The binder covered a mostly helical face of the target, a bacterial ryanodine receptor Ryr domain-containing protein, where exposed hydrophobic side chains lay among charged ones. It was a 94-residue minibinder that presented a four-stranded sheet and its loops to this face. All structures and binding outcomes here were computed, not measured.

Target sequence: MDKEILEKLAERVHIRWMEKRLGEGWTFGPQRSDDEKEHPCLVPYEELTEIEKEYDRATARETLEVLDELGYDLVKRIDDKNR

Starting binder sequence: QDEAEEFFREFAEENAPLFEPALEKAASDFGFDNVREVLEDLSFIFEFEDSDGDSLGVFYLSDPDGRSTLIFIFEYNPDTGDFRVYVDFFDFDD

## Mutant 1: D88S

The binder's Asp88, on strand 4, lay against target Val66 and close to the like charge of Glu62. D88S was predicted to improve binding and became the running best. The serine hydrogen-bonded to Glu62, so the gain probably came from replacing repulsion with a compatible polar contact.

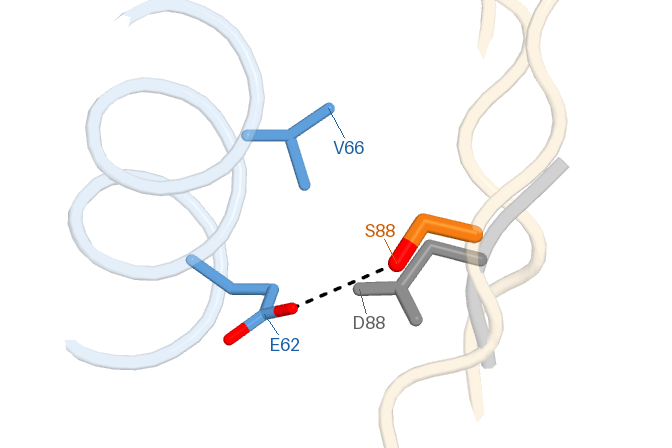
D88S is shown with target Glu62 and Val66, with the old side chain gray, the new one orange and target residues blue, as in all close-ups. The close-ups each come from a single predicted structure, whose polar contacts are dashed; the text follows the consensus of the predictions, so the two can differ.

## Mutant 2: D41R

Asp41, in binder helix 2, made a salt bridge and a backbone hydrogen bond with target Lys20, though it also sat near Glu24. The model indicated that D41R weakened the interface, and it was dropped. The pose was uncertain, but arginine may have been repelled by Lys20.

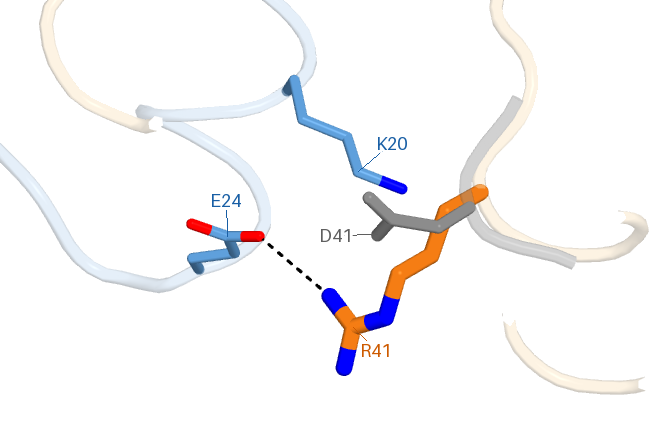
D41R is shown with target Lys20 and Glu24.

## Mutant 3: D50L and F90Y

The binder's Asp50, on strand 1, touched target Tyr72, and its Phe90, on strand 4, covered Ala58, Thr59 and Glu62. Carrying D50L and F90Y, the binder was essentially unchanged in predicted binding, and neither was kept. Leucine still met Tyr72, while tyrosine retained Ala58 and Glu62 but lost Thr59. Largely preserved packing may explain the tolerance.

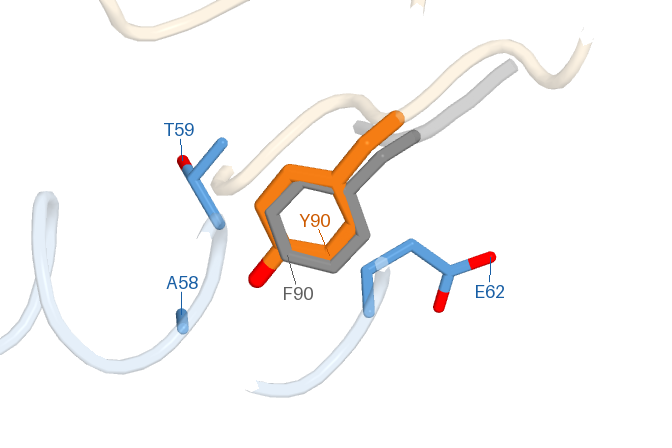
F90Y is shown with target Ala58, Thr59 and Glu62.

## Mutant 4: F44A, E75V and Y86F

On binder strand 1, Phe44 made a backbone hydrogen bond to target Arg16. Glu75 on strand 3 hydrogen-bonded to target Tyr72, and Tyr86 on strand 4 rested on Val66 and Leu70. Together, F44A, E75V and Y86F severely impaired modelled binding and were discarded. No reliable pose emerged. Valine could not have kept Glu75's side-chain hydrogen bond, but no substitution could be blamed individually.

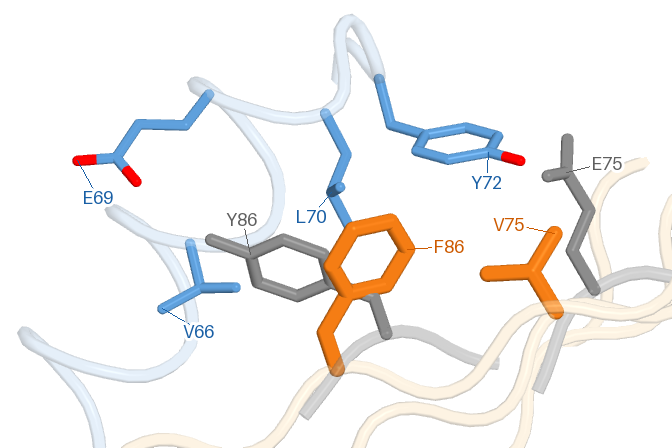
Y86F and E75V are shown with target Val66, Glu69, Leu70 and Tyr72.

## Mutant 5: S43I, E47D and L56V

On binder strand 1, Ser43 only grazed target Lys20, and Glu47 had no persistent partner. Leu56, on strand 2, touched target Tyr72. The model had S43I, E47D and L56V greatly strengthening the interface, and all three entered the running best.

Ile43 nestled against target Arg16, Trp17 and Lys20, while Asp47 stayed unengaged and Val56 kept Tyr72. The binder's Glu40 gained a backbone hydrogen bond to Lys20 as its Asp41 lost the salt bridge. The isoleucine was the likeliest contributor, since an indole and the aliphatic stems of arginine and lysine suit a hydrophobic partner, but it was not tested alone.

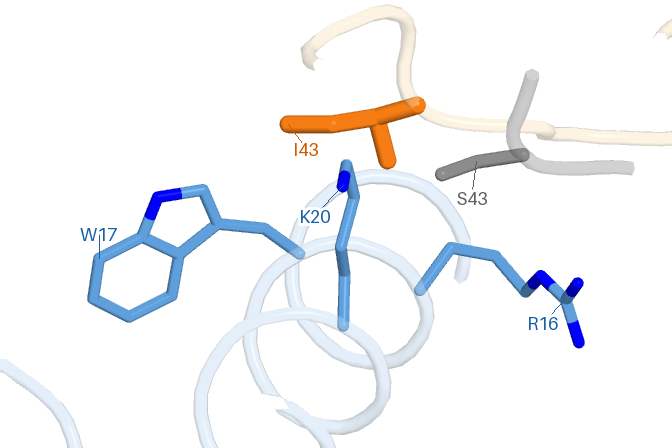
S43I is shown with target Arg16, Trp17 and Lys20.

## Mutant 6: E40Q and I73R

The binder's Glu40, in helix 2, had that backbone bond to target Lys20, and its Ile73, on strand 3, sat on Val66, Leu67 and Leu70. With E40Q and I73R, predicted binding fell far below the running best, and both were rejected. The pose was unreliable. Forcing a charge onto a hydrophobic patch was a plausible cause, although E40Q may have contributed.

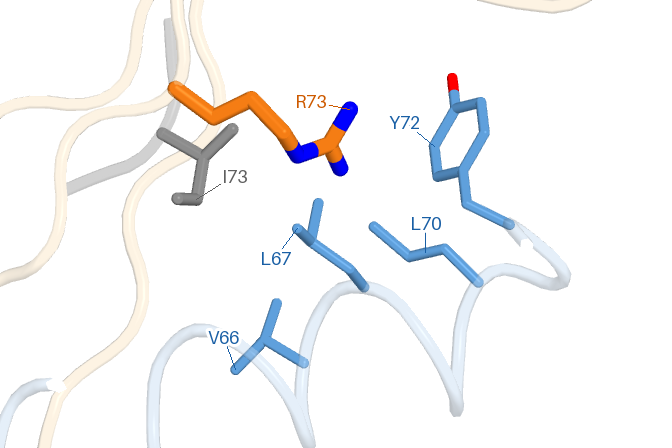
I73R is shown with target Val66, Leu67, Leu70 and Tyr72.

## Mutant 7: L42Q, F44Y and P64A

The binder's loop residue Leu42 brushed target Lys20, its Phe44 leaned on Arg16, and Pro64, in another loop, made a backbone hydrogen bond to Arg32. L42Q, F44Y and P64A were computed to impair binding greatly and were not retained. Gln42 and Tyr44 kept similar contacts, but Ala64 lost the bond and only skimmed target Trp17, Arg21, Arg32 and His39. Removing proline may have loosened the loop, though the substitutions were not separated.

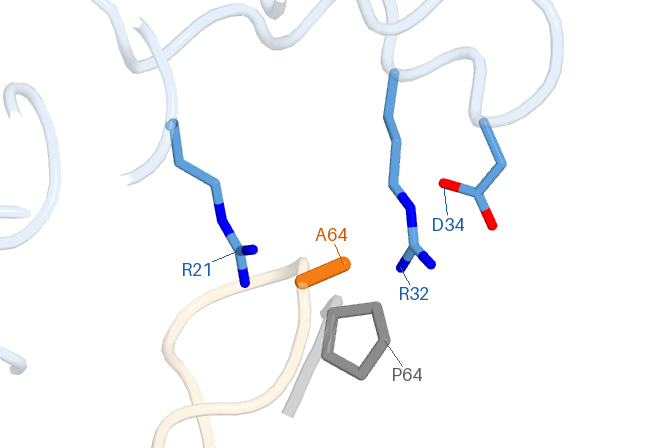
P64A is shown with target Arg21, Arg32 and Asp34, with the old binder laid onto the new pose.

## Mutant 8: F44L and F92I

The binder's Phe44 lay on target Arg16, and its loop residue Phe92 on Tyr55 and Ala58. In the model, F44L and F92I weakened the interface, so the running best stood. Leu44 made a backbone hydrogen bond to Arg16, and Ile92 kept the same partners. Elsewhere, binder Ile45 lost target Arg12 and binder Val56 lost Tyr72. The smaller aliphatic side chains perhaps covered the surface less well.

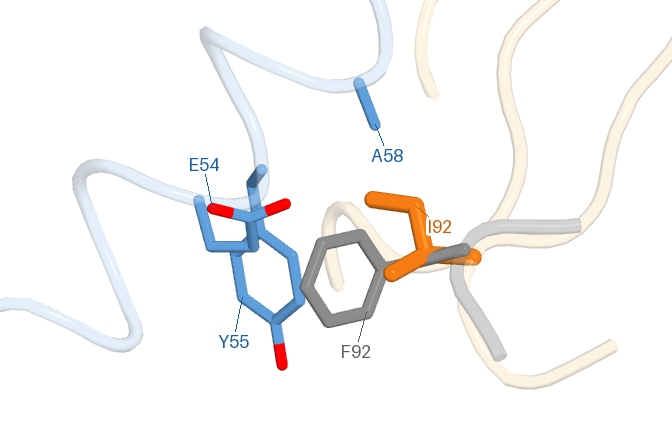
F92I is shown with target Glu54, Tyr55 and Ala58.

## Mutant 9: L42F

The binder's Leu42 had only marginal contact with target Lys20. Carrying L42F, the binder was predicted to bind less well, and it was set aside. Phenylalanine reached Lys20 no better, while binder Ile45 shifted from target Arg12 to Arg16 and binder Tyr60 changed hydrogen-bond partners. These contacts did not clearly explain the loss.

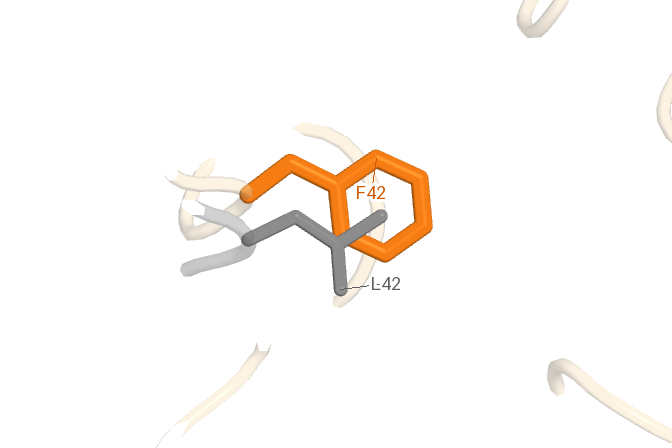
L42F is shown with no target residue close enough to draw.

## Mutant 10: I45Q, G66N and Y86F

The binder's Ile45, on strand 1, covered target Arg12 and Val13. Its loop residue Gly66 grazed Tyr55, and its Tyr86 rested on Leu70. I45Q, G66N and Y86F lowered predicted affinity and were dropped. Gln45 engaged target Arg16 instead, Asn66 found no lasting partner, and Phe86 kept Leu70. Binder Phe46 also lost target Leu9. Poorer hydrophobic coverage along this target helix was a possible reason.

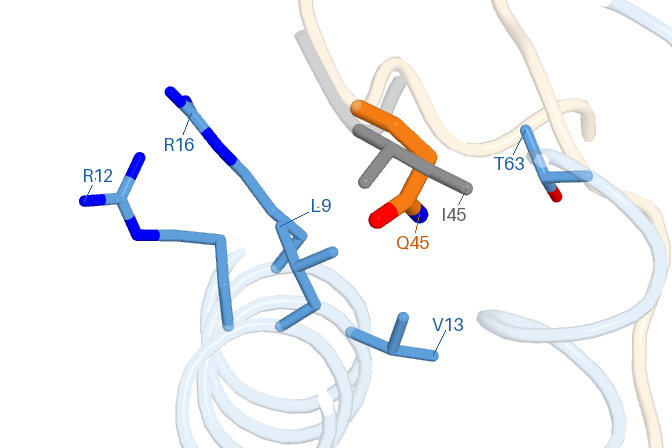
I45Q is shown with target Leu9, Arg12, Val13, Arg16 and Thr63.

## Mutant 11: R9E, D50Y and F90N

Arg9, in binder helix 1, sat near the like charge of target Lys20. The binder's Asp50 touched and hydrogen-bonded to Tyr72, and its Phe90 covered Ala58, Thr59 and Glu62. The model found the interface weaker with R9E, D50Y and F90N, and none was kept. Glu9 had no stable contact, Tyr50 met Tyr72 without the bond, and Asn90 hardly reached Ala58 and Thr59. Those losses may have outweighed any relief of repulsion.

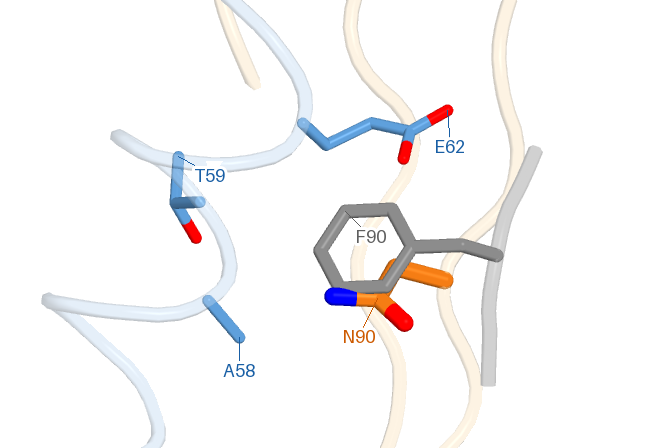
F90N is shown with target Ala58, Thr59 and Glu62.

## Mutant 12: Y86I

The binder's Tyr86 lay against target Leu70. Carrying Y86I, the binder roughly matched the running best in predicted binding and did not replace it. Isoleucine kept the Leu70 contact, suggesting that neither the ring nor its hydroxyl was essential.

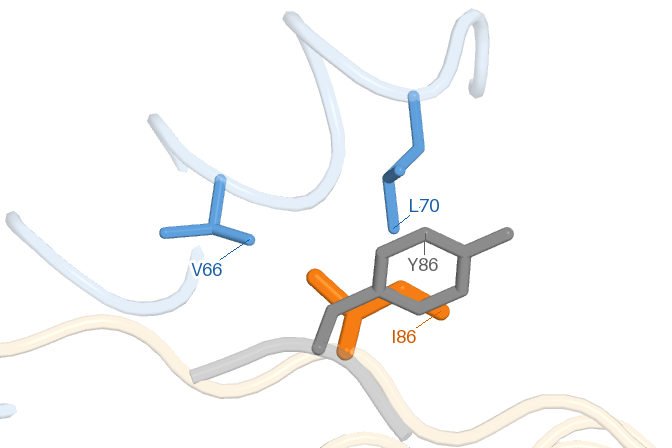
Y86I is shown with target Val66 and Leu70.

## Mutant 13: P64E

The binder's Pro64 met target Arg32 through a backbone hydrogen bond. P64E made little difference to computed binding and was not adopted. Glutamate kept that bond and added packing and a salt bridge with Arg32, but approached target Asp34. Attraction and repulsion may have cancelled, and proline itself appeared dispensable.

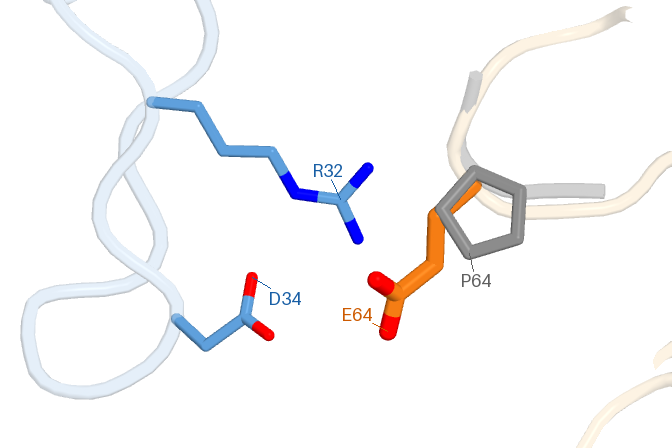
P64E is shown with target Arg32 and Asp34.

## Mutant 14: S88M and F90N

The binder's Ser88 hydrogen-bonded to target Glu62 and touched Val66, beside Phe90 on Ala58, Thr59 and Glu62. The model indicated that S88M and F90N weakened the interface, and both were discarded. Met88 kept only Val66. Asn90 hydrogen-bonded to Thr59 and touched Glu62 but left Ala58. As in mutant 11, a small amide seemed a poor replacement for the ring, though F90N was never isolated.

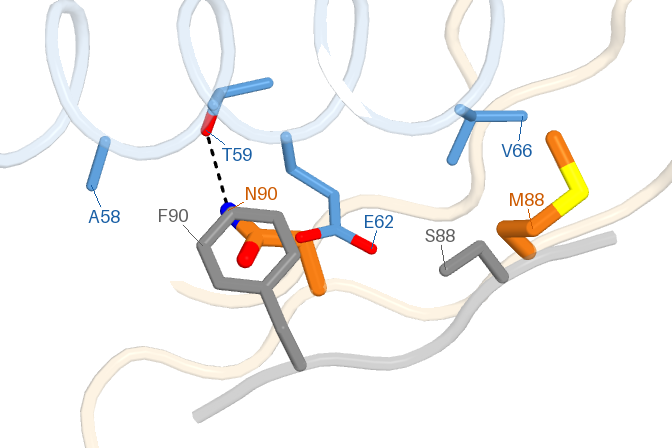
F90N and S88M are shown with target Ala58, Thr59, Glu62 and Val66.

## Mutant 15: L42D, F44Y and F46T

The binder's Leu42 skimmed target Lys20, its Phe44 lay on Arg16, and its Phe46, on strand 1, spanned Leu9, Thr63 and Leu67. With L42D, F44Y and F46T, predicted binding was far poorer, and the running best stood. The pose shifted: Asp42 formed a salt bridge with Arg16, Tyr44 disengaged, and Thr46 merely brushed target Arg77. Losing a large hydrophobic anchor plausibly contributed, although F44Y had also featured in the large loss of mutant 7.

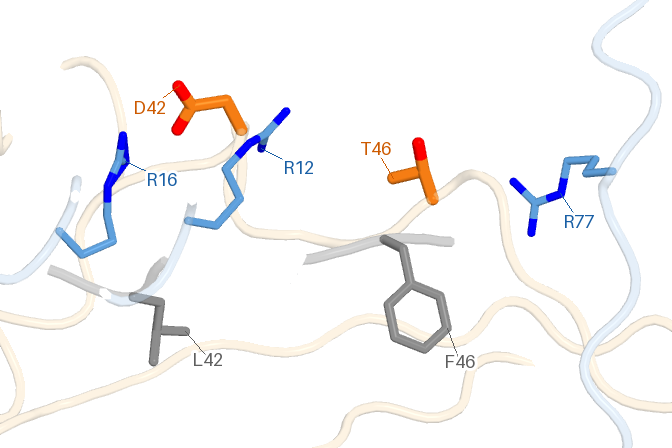
F46T and L42D are shown with target Arg12, Arg16 and Arg77, with the old binder laid onto the new pose.

## Mutant 16: G66E and F92H

The binder's Gly66 lightly touched target Tyr55, and its Phe92 rested on Tyr55 and Ala58. G66E and F92H improved predicted binding and were both carried forward. Glu66 made a backbone hydrogen bond to Tyr55, while His92 both packed against and hydrogen-bonded to Tyr55 and Thr59. A polar ring probably suited these hydroxyl-bearing residues, but the credit belonged to the pair. The gain came even though binder Ser88 lost its bond to target Glu62.

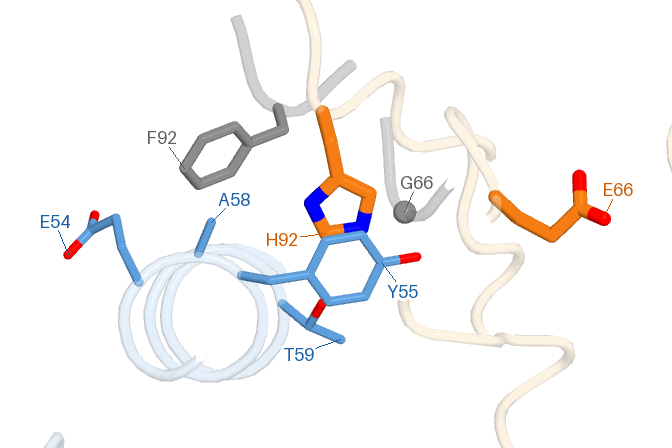
F92H and G66E are shown with target Glu54, Tyr55, Ala58 and Thr59.

## The resulting design

Mutant 16 was the best overall, carrying S43I, E47D, L56V, G66E, D88S and F92H. Its interface was modelled with confidence, and its predicted binding was far better than that of the starting binder.

Final binder sequence: QDEAEEFFREFAEENAPLFEPALEKAASDFGFDNVREVLEDLIFIFDFEDSDGDSVGVFYLSDPDERSTLIFIFEYNPDTGDFRVYVSFFDHDD

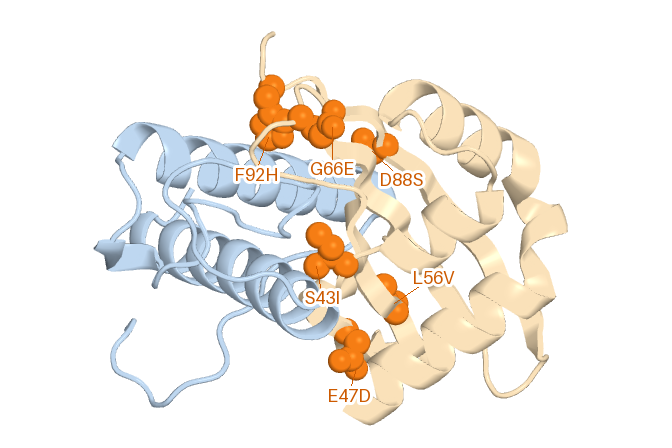
The whole final complex is shown with the target pale blue, the binder pale orange and the side chains that differ from the start as orange spheres.

## What this target wants

The predictions favored hydrophobic side chains across the binder's sheet, though most evidence came from combined substitutions. Binder Ile43 and Ile45 covered the target helix from Arg12 to Lys20, Phe46 spanned Leu9, Thr63 and Leu67, and Ile73 sat on Val66, Leu67 and Leu70. Binder position 90 did best with an aromatic ring over target Ala58 and Glu62, while position 86 accepted tyrosine or isoleucine against Leu70.

Polar groups were favored around this core: a small neutral residue at binder position 88 near target Glu62, and His92 together with Glu66 at target Tyr55. In the final model, binder Asp63 and Asp65 paired with target Arg32, and binder Tyr60 and Glu75 hydrogen-bonded to Thr63 and Tyr72, respectively.

The predictions argued against aspartate at binder position 88, arginine at 41 and phenylalanine at 42. More tentatively, they discouraged polar or charged replacements at 45, 46 and 73, asparagine at 90, and replacing Phe44. An added salt bridge was not enough to raise predicted affinity, so hydrophobic coverage appeared to be the first thing to preserve.